The target was a bacterial SnoaL-like domain-containing protein: MSGKVPAARQELITGFYAAFNRRDLDALLGALTADVVWPDGSKGGSLSGTDEVRDHWTRQWAQSNPSFVPTGFRPEKDGRVAVLVRQVVKDKAGATLSEGQVIHVYRFAEDLVSEMEIREI

The starting binder was a nanobody, numbered sequentially along its chain: EVQLLESGGGEVQPGGSLRLSCAASGFTISNQAMSWYRQAPGKQREWVSTITRDDETFYAESVKGRFTISRDNAKNTLYLQMSSLRAEDTAVYYCATFMSGRRGLYRNFLRYWGQGTLVTVKP

Computed backbone of the complex, before any changes:
């Protein structure tokens, strides 16, 4: 058990990114706790609760076309799950604006995401 | 000039072990995330493993528990220790790094690859 992220947890996280990439807001918000803490990369600091996260993603998707592909999973000692993620950001015309790798660290309350943190690779 | 040179490939029996090396020049490997990729004949290049600047390691599920990524900062060299090799591990193995650059308003990532080293696991 230690040193490995369970397959069911990996599938849940993979499905979350798939929902993001297809802009399925209902699926995304349904995967979060009501009091979720989510990073605000543009302003620094964090967003609190699903209403703020909804507004953030809606504004983000109005300006660009980000997508995420998880490539690796690692358990953290404190019970969080670190995910190595490939990020591609395109403009509304489909041209690539940026591409890179980041680490997303998820905290769960049961099967819902309660916190996410972005860490540099 | 950034250069990556892989070595250590060869033929091995199923269940055998090999250690791949990637000698880096033109940059300091401790300042970059470093990765291994592989490409089997007729297949797309696939990610194998990454070691971050903070020495956090990630592995593809197909190699987890069998492969170990590491580096020797004094030698500026990345390693991949492979054990319990299987026929499906046969591929050309590449080391890679992605360096951020700046161009106008956007970060561009410059991807650098080595020439690759062939690993053949006999049937």
């Amino acid at each position: 058990m230690s040193g490995k992220v369970p397959a069911a947890r990996q599938e849940l996280i993979t499905g979350f990114y798939a929902a993001f990439n297809r802009r399925d807001l209902d699926a995304l918000l349904g995967a979060l706790t009501a009091d979720v803490v989510w990073p605000d990369g543009s302003k620094g600091g964090s967003l609190s609760g699903t209403d703020e996260v909804r507004d953030h993603w809606t504004r983000q998707w109005a300006q660009s076309n980000p997508s995420f592909v998880p490539t690796g999973f690692r358990p953290e000692k404190d019970g969080r799950v670190a995910v190595l993620v490939r990020q591609v950001v395109k403009d509304k015309a489909g041209a690539t604006l940026s591409e890179g790798q980041v680490i997303h660290v998820y905290r769960f309350a049961e099967d819902l995401v309660s916190e996410m943190e972005i860490r540099e690779i | 000039e950034v250069q990556l040179l892989e070595s250590g490939g060869g033929e091995v029996q199923p269940g055998g072990s090999l250690r791949l090396s990637c000698a880096a020049s033109g940059f300091t490997i401790s300042n970059q995330a470093m990765s291994w990729y592989r490409q089997a004949p007729g297949k797309q290049r696939e990610w194998v493993s990454t070691i971050t600047r903070d020495d956090e390691t990630f592995y593809a599920e197909s190699v987890k528990g069998r492969f170990t990524i590491s580096r020797d900062n004094a030698k500026n060299t990345l390693y991949l220790q492979m054990s319990s090799l299987r026929a499906e591990d046969t591929a050309v193995y590449y080391c890679a790094t992605f360096m951020s650059g700046r161009r106008g308003l956007y970060r561009n990532f410059l991807r650098y690859w080595g020439q690759g080293t062939l690993v053949t696991v006999k049937p």

All structures and binding effects here are model predictions, so experiments might show something different.

The first variant, Arg53Phe+Glu56Asp, changed two CDR2 residues of the starting template. Arg53 had formed a salt bridge with target Glu120 and a backbone hydrogen bond with target Ile121. Glu56 had bridged to target Arg119 and lain against target Arg74, near the like charge of target Glu76. Relative to the template, the pair made the predicted interaction far weaker. No reliable pose emerged, though the loss of charge pairing at position 53 was a plausible cause.

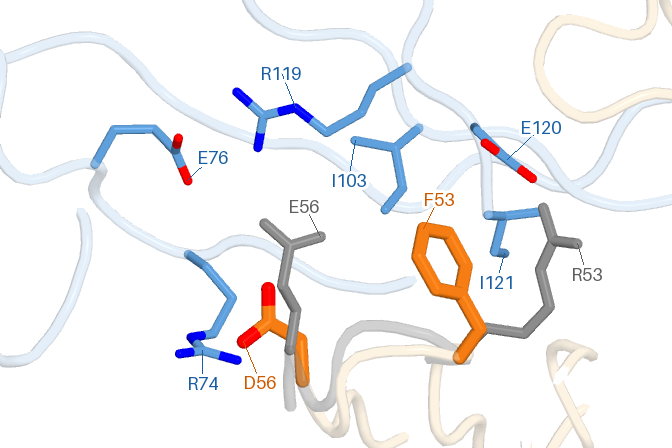
Arg53Phe+Glu56Asp, with old side chains in gray, new ones in orange, and target residues including Arg74, Arg119 and Glu120 in blue. The close-ups each come from a single predicted structure, whose polar contacts are dashed; a bond that most other predictions lack is treated as absent in the text.

Arg53Phe+Arg111Thr replaced the same CDR2 arginine along with one in CDR3, which had paired with target Glu99 while sitting near target Arg86. In this variant, the modelled interaction was greatly weakened. The binder could not be placed with confidence, perhaps because two acidic target residues had lost their partners.

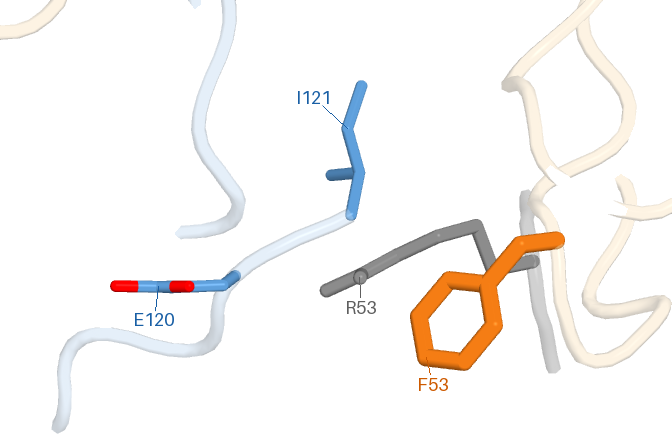
Arg53Phe beside target Glu120 and Ile121.

Phe58Asp+Phe109Ser exchanged two aromatic rings for small polar groups. Phe58 in CDR2 had covered the target's Gly72, Phe73, Arg74, Ala82, Leu84 and Ile103, while Phe109 in CDR3 had rested on target Glu99 and Gly100. The variant was expected to fall far short of the template in binding. Its pose was uncertain, but burying aspartate against a largely nonpolar strand surface would probably be costly.

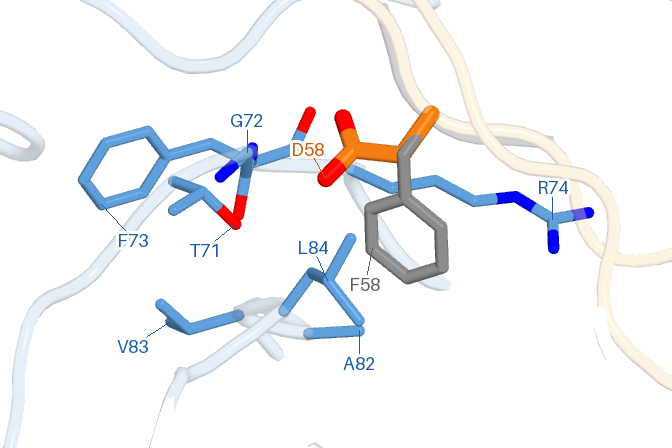
Phe58Asp laid onto the template's pose, near target Phe73, Arg74 and Leu84.

Tyr106Ser+Phe109Leu altered two CDR3 residues, the first of which had touched target Leu97 and the second target Glu99 and Gly100. The prediction was for a better binder, and this became the template. Ser106 still touched target Leu97, Leu109 retained target Glu99, and binder Arg107 gained a backbone-to-backbone hydrogen bond with target Leu97. Smaller side chains may have let the loop settle against that strand, although neither mutation could be credited alone.

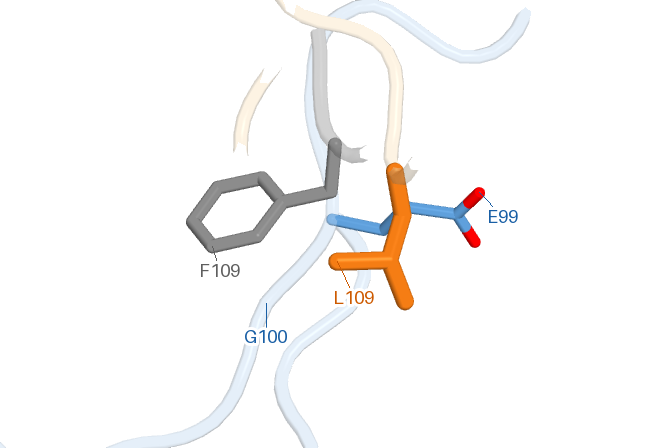
Phe109Leu beside target Glu99 and Gly100.

Phe98Trp+Arg103Gly also lay in CDR3, where Phe98 had grazed target Gln101 and Arg103 had made no lasting contact. Compared with the template, this binder showed a large loss of predicted affinity. Trp98 reached target Glu99, but binder Ser106 and Arg107 both lost hold of target Leu97. The larger ring or the flexible glycine may have unsettled the loop.

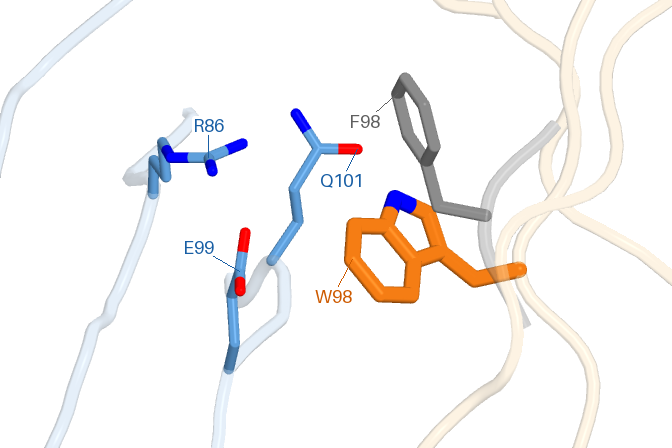
Phe98Trp with target Arg86, Glu99 and Gln101.

Thr52Tyr+Ser106Thr enlarged a CDR2 residue that had leaned on target Ile121 and a CDR3 residue that had touched target Leu97. The combination was computed to be highly unfavorable for binding. No dependable pose was available to explain this, though tyrosine may have been too bulky for the space threonine had filled.

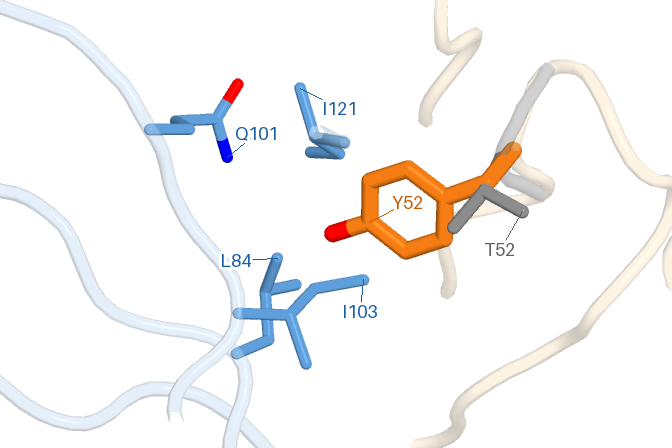
Thr52Tyr laid onto the template's pose, near target Leu84, Ile103 and Ile121.

Asp54Arg+Phe98Trp reversed the charge of a CDR2 residue with no stable contact and enlarged the ring that had grazed target Gln101. The mutations made the predicted interaction neither clearly stronger nor weaker, so the template stayed. Arg54 lay against target Arg119 despite their like charges and hydrogen-bonded to the backbone of target Glu120. Trp98 covered target Glu99 through Gln101, and binder Glu61 gained a salt bridge with target Lys4. Both contacts with target Leu97 disappeared again, possibly cancelling these gains.

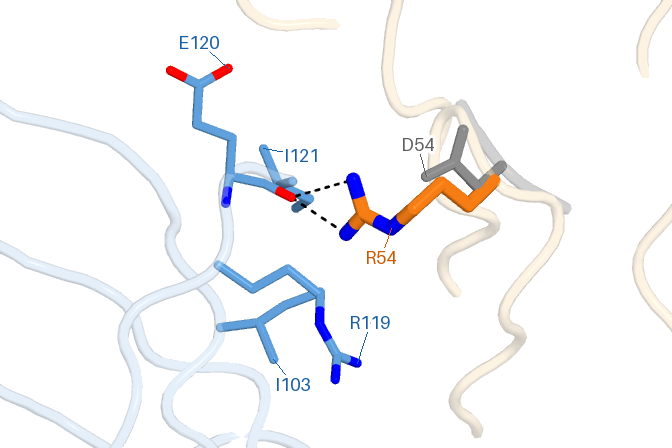
Asp54Arg with target Arg119, Glu120 and Ile121.

Phe98Trp+Gly101Val combined the same ring change near target Gln101 with a mutation at a CDR3 glycine that had no regular partner. Here the modelled interaction was weakened. Trp98 spread over target Glu99 through Gln101 and hydrogen-bonded to the last of these, while Val101 remained unengaged. The loop again released target Leu97, suggesting that tryptophan gained its local contacts at the expense of others.

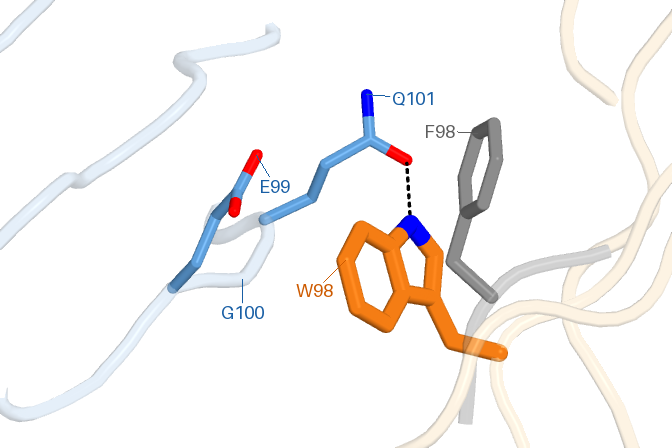
Phe98Trp beside target Glu99, Gly100 and Gln101.

Arg107Ser+Leu109Arg moved a positive charge along CDR3. Arg107 had rested on target Ser98 and bonded through its backbone to target Leu97, and Leu109 had lain on target Glu99. Given these mutations, the variant was expected to bind far less well than the template. The pose shifted, binder positions 106 and 107 lost their contacts, and Arg109 only brushed target Glu99. Placing arginine near an acid had produced no salt bridge, perhaps because position 109 was better suited to nonpolar packing.

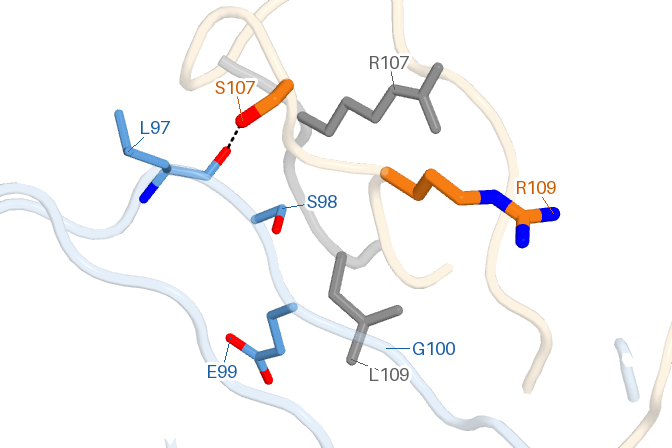
Arg107Ser+Leu109Arg along target Leu97 through Gly100.

Phe58Leu+Arg107Trp changed the ring covering the patch around target Phe73 and Leu84, together with the arginine beside target Leu97 and Ser98. This binder showed a steep drop in computed affinity, and its placement was unresolved. Leucine may have covered the broad patch less well than a flat ring, or tryptophan may have crowded the loop.

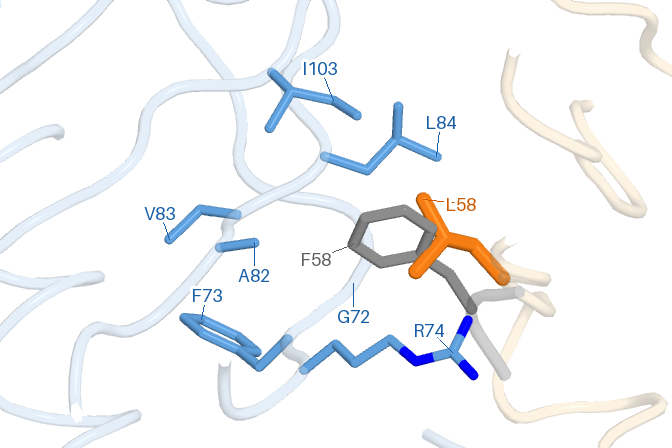
Phe58Leu among target Phe73, Arg74, Leu84 and Ile103.

Glu56Asp+Leu109Tyr shortened the acid paired with target Arg119 and enlarged the residue on target Glu99. The pair was predicted to be unfavorable for binding. Asp56 formed its salt bridge with target Arg74 instead, and Tyr109 added target Gly100, but the contacts with target Leu97 were lost. Aspartate seemed too short to reach the former partner, and a ring at 109 may have held the loop away from its backbone bond.

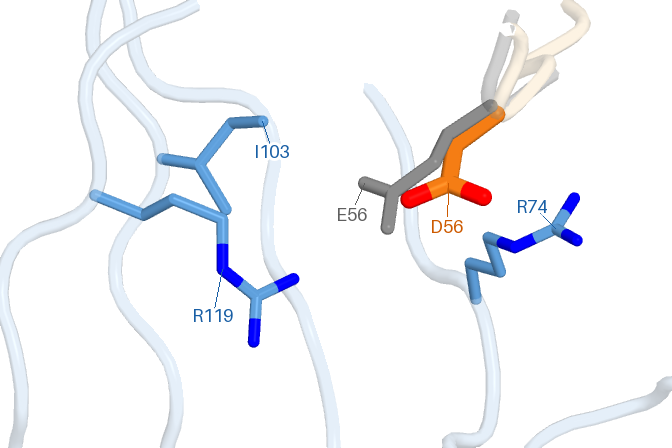
Glu56Asp with target Arg74, Ile103 and Arg119.

Phe58Pro+Leu109Ile replaced the ring on the target's Leu84 patch and moved the branch point of the side chain on target Glu99. Relative to the template, this made the predicted interaction much weaker. No trustworthy pose resulted. Proline lacks both an aromatic face and a backbone amide hydrogen, so it could have disturbed packing and local structure together.

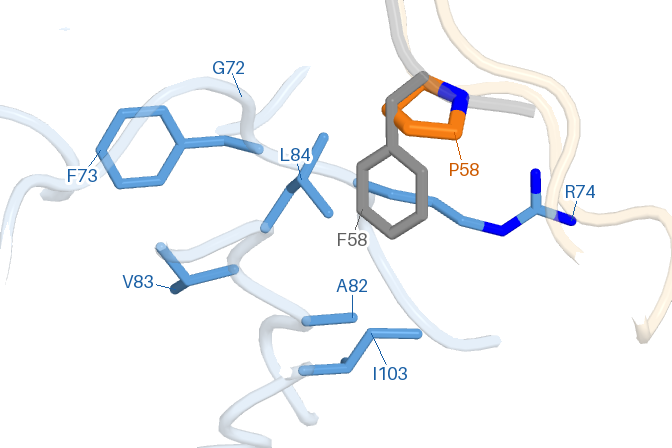
Phe58Pro laid onto the template's pose, near target Phe73, Leu84 and Ile103.

Ala33Glu+Arg107Leu changed a CDR1 alanine that had touched target Ile121 and the arginine alongside target Leu97 and Ser98. In this variant, the modelled interaction was severely weakened. The new contacts could not be established, but a long, charged glutamate probably suited the neighboring isoleucine poorly.

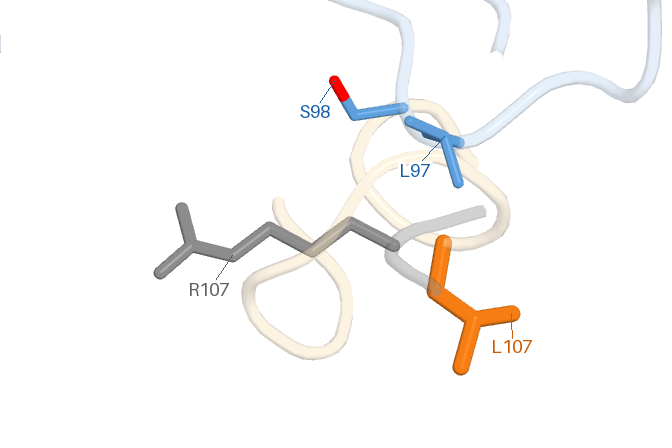
Arg107Leu laid onto the template's pose, beside target Leu97 and Ser98.

Ala33Val+Phe98His added branching next to target Ile121 and put a more polar ring where phenylalanine had skimmed target Gln101. The variant was expected to trail the template in binding by a wide margin, and it gave no clear pose. Both variants at position 33 were consistent with a tight space there, although each carried a second mutation.

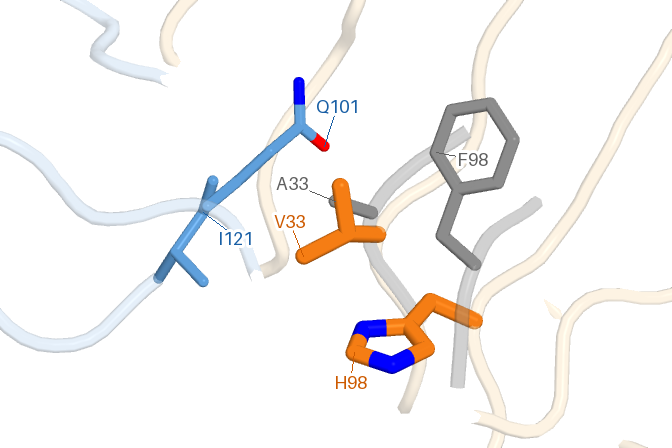
Ala33Val+Phe98His with target Gln101 and Ile121.

Arg53Lys+Phe98Trp kept a positive charge opposite target Glu120 and again enlarged the ring near target Gln101. In comparison with the template, the binder lost predicted affinity. Lys53 preserved the salt bridge and the contacts with target Ile121, and Trp98 lay on target Glu99 and Gly100. As in every Trp98 variant, the grip on target Leu97 was lost, making tryptophan the likelier cause.

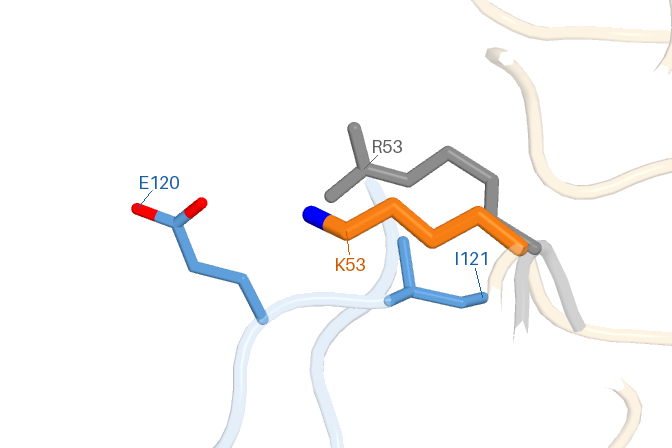
Arg53Lys beside target Glu120 and Ile121.

Glu56Gln+Arg107Val neutralized the partner of target Arg119 and the residue running along target Leu97 and Ser98. The change was computed to be unfavorable for binding. Gln56 stayed on target Arg74 but offered target Arg119 a hydrogen bond in place of a salt bridge. Val107 scarcely reached the strand, and binder Ser106 lost target Leu97. Either the missing charge pair or the loosened loop could have been responsible.

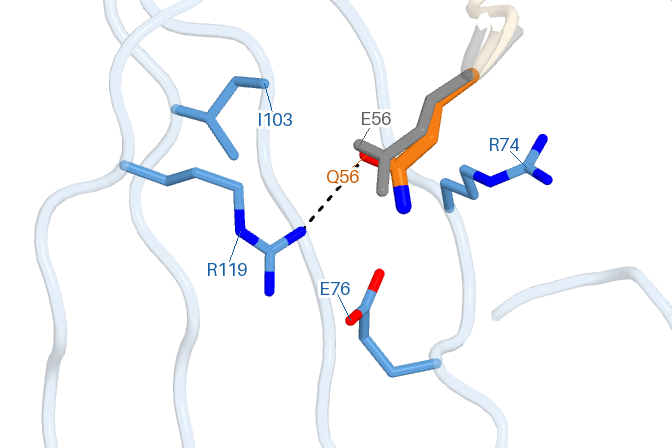
Glu56Gln with target Arg74, Glu76 and Arg119.

Asp54Arg+Leu105Arg placed arginines in CDR2 and CDR3, at positions that had made no persistent contact. Together they made the predicted interaction stronger, and the variant became the template. Arg54 again lay against target Arg119 and bonded to the backbone of target Glu120, this time with the contacts to target Leu97 intact. Arg105 found no steady partner, so Arg54 offered the more direct explanation, though it was never tested alone.

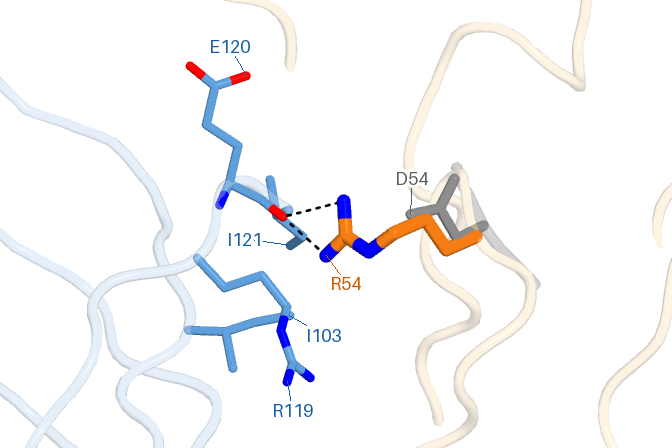
Asp54Arg among target Ile103, Arg119, Glu120 and Ile121.

Gly101Val+Arg107Ser changed the unengaged CDR3 glycine and an arginine that, in this template, rested on target Ser98 and made backbone bonds with target Leu97 and Glu99. The variant was expected to surpass the template in binding, and both mutations were kept. Ser107 retained only the bond to target Leu97, Val101 made no lasting contact, and binder Phe98 left target Gln101. The contacts did not explain the gain, though replacing glycine may have stiffened the loop.

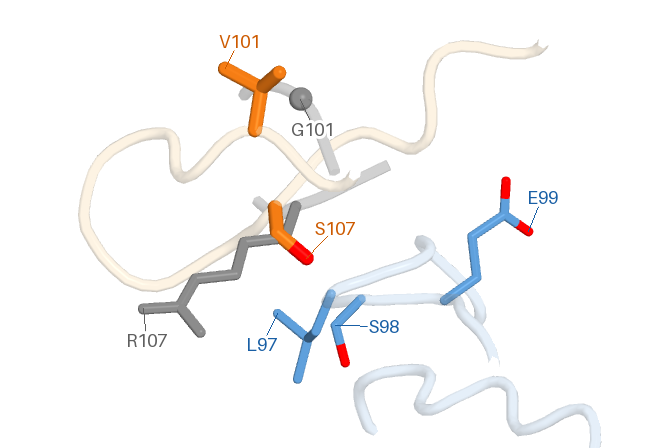
Gly101Val+Arg107Ser with target Leu97, Ser98 and Glu99.

This last variant was the best overall, carrying Asp54Arg+Gly101Val+Leu105Arg+Tyr106Ser+Arg107Ser+Phe109Leu. It had a confidently modelled interface and was predicted to bind far better than the starting nanobody.

Its sequence was: EVQLLESGGGEVQPGGSLRLSCAASGFTISNQAMSWYRQAPGKQREWVSTITRRDETFYAESVKGRFTISRDNAKNTLYLQMSSLRAEDTAVYYCATFMSVRRGRSSNLLRYWGQGTLVTVKP

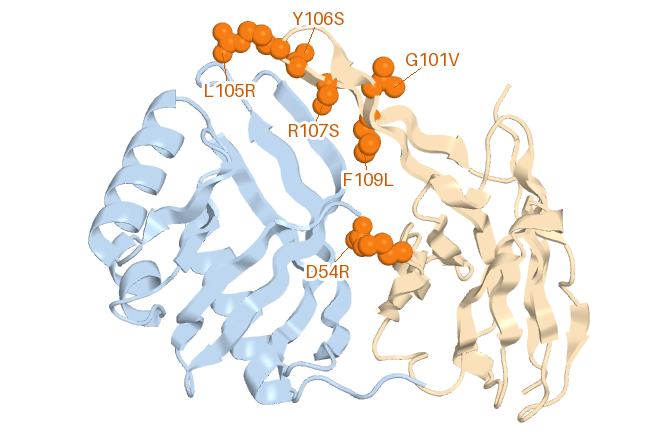
The final complex, with the target in pale blue, the binder in pale orange and the side chains that differ from the start as orange spheres.

Taken together, the predictions favored a nonpolar core on the target's strands, with binder Phe58, Trp47 and Thr50 gathered around target Leu84, and the small Ala33 and Thr52 against target Ile121. Around it they favored matched charges: binder Arg53 with target Glu120, binder Glu56 with target Arg119, and binder Arg111 with target Glu99. An arginine at binder position 54 added a hydrogen bond to the target's backbone. In CDR3, the preferred arrangement had serine at 106, leucine at 109 and a backbone bond from 107 to target Leu97, which either arginine or serine could supply.

Because mutations came in pairs, the cautions for single positions remained inferences. The predictions argued against replacing the binder's Phe58, enlarging positions 33 or 52, removing its salt bridges, or putting hydrophobic side chains at 107. They also gave no support to tryptophan at 98 or tyrosine at 109, whose extra contacts came with the loss of the loop's hold on target Leu97.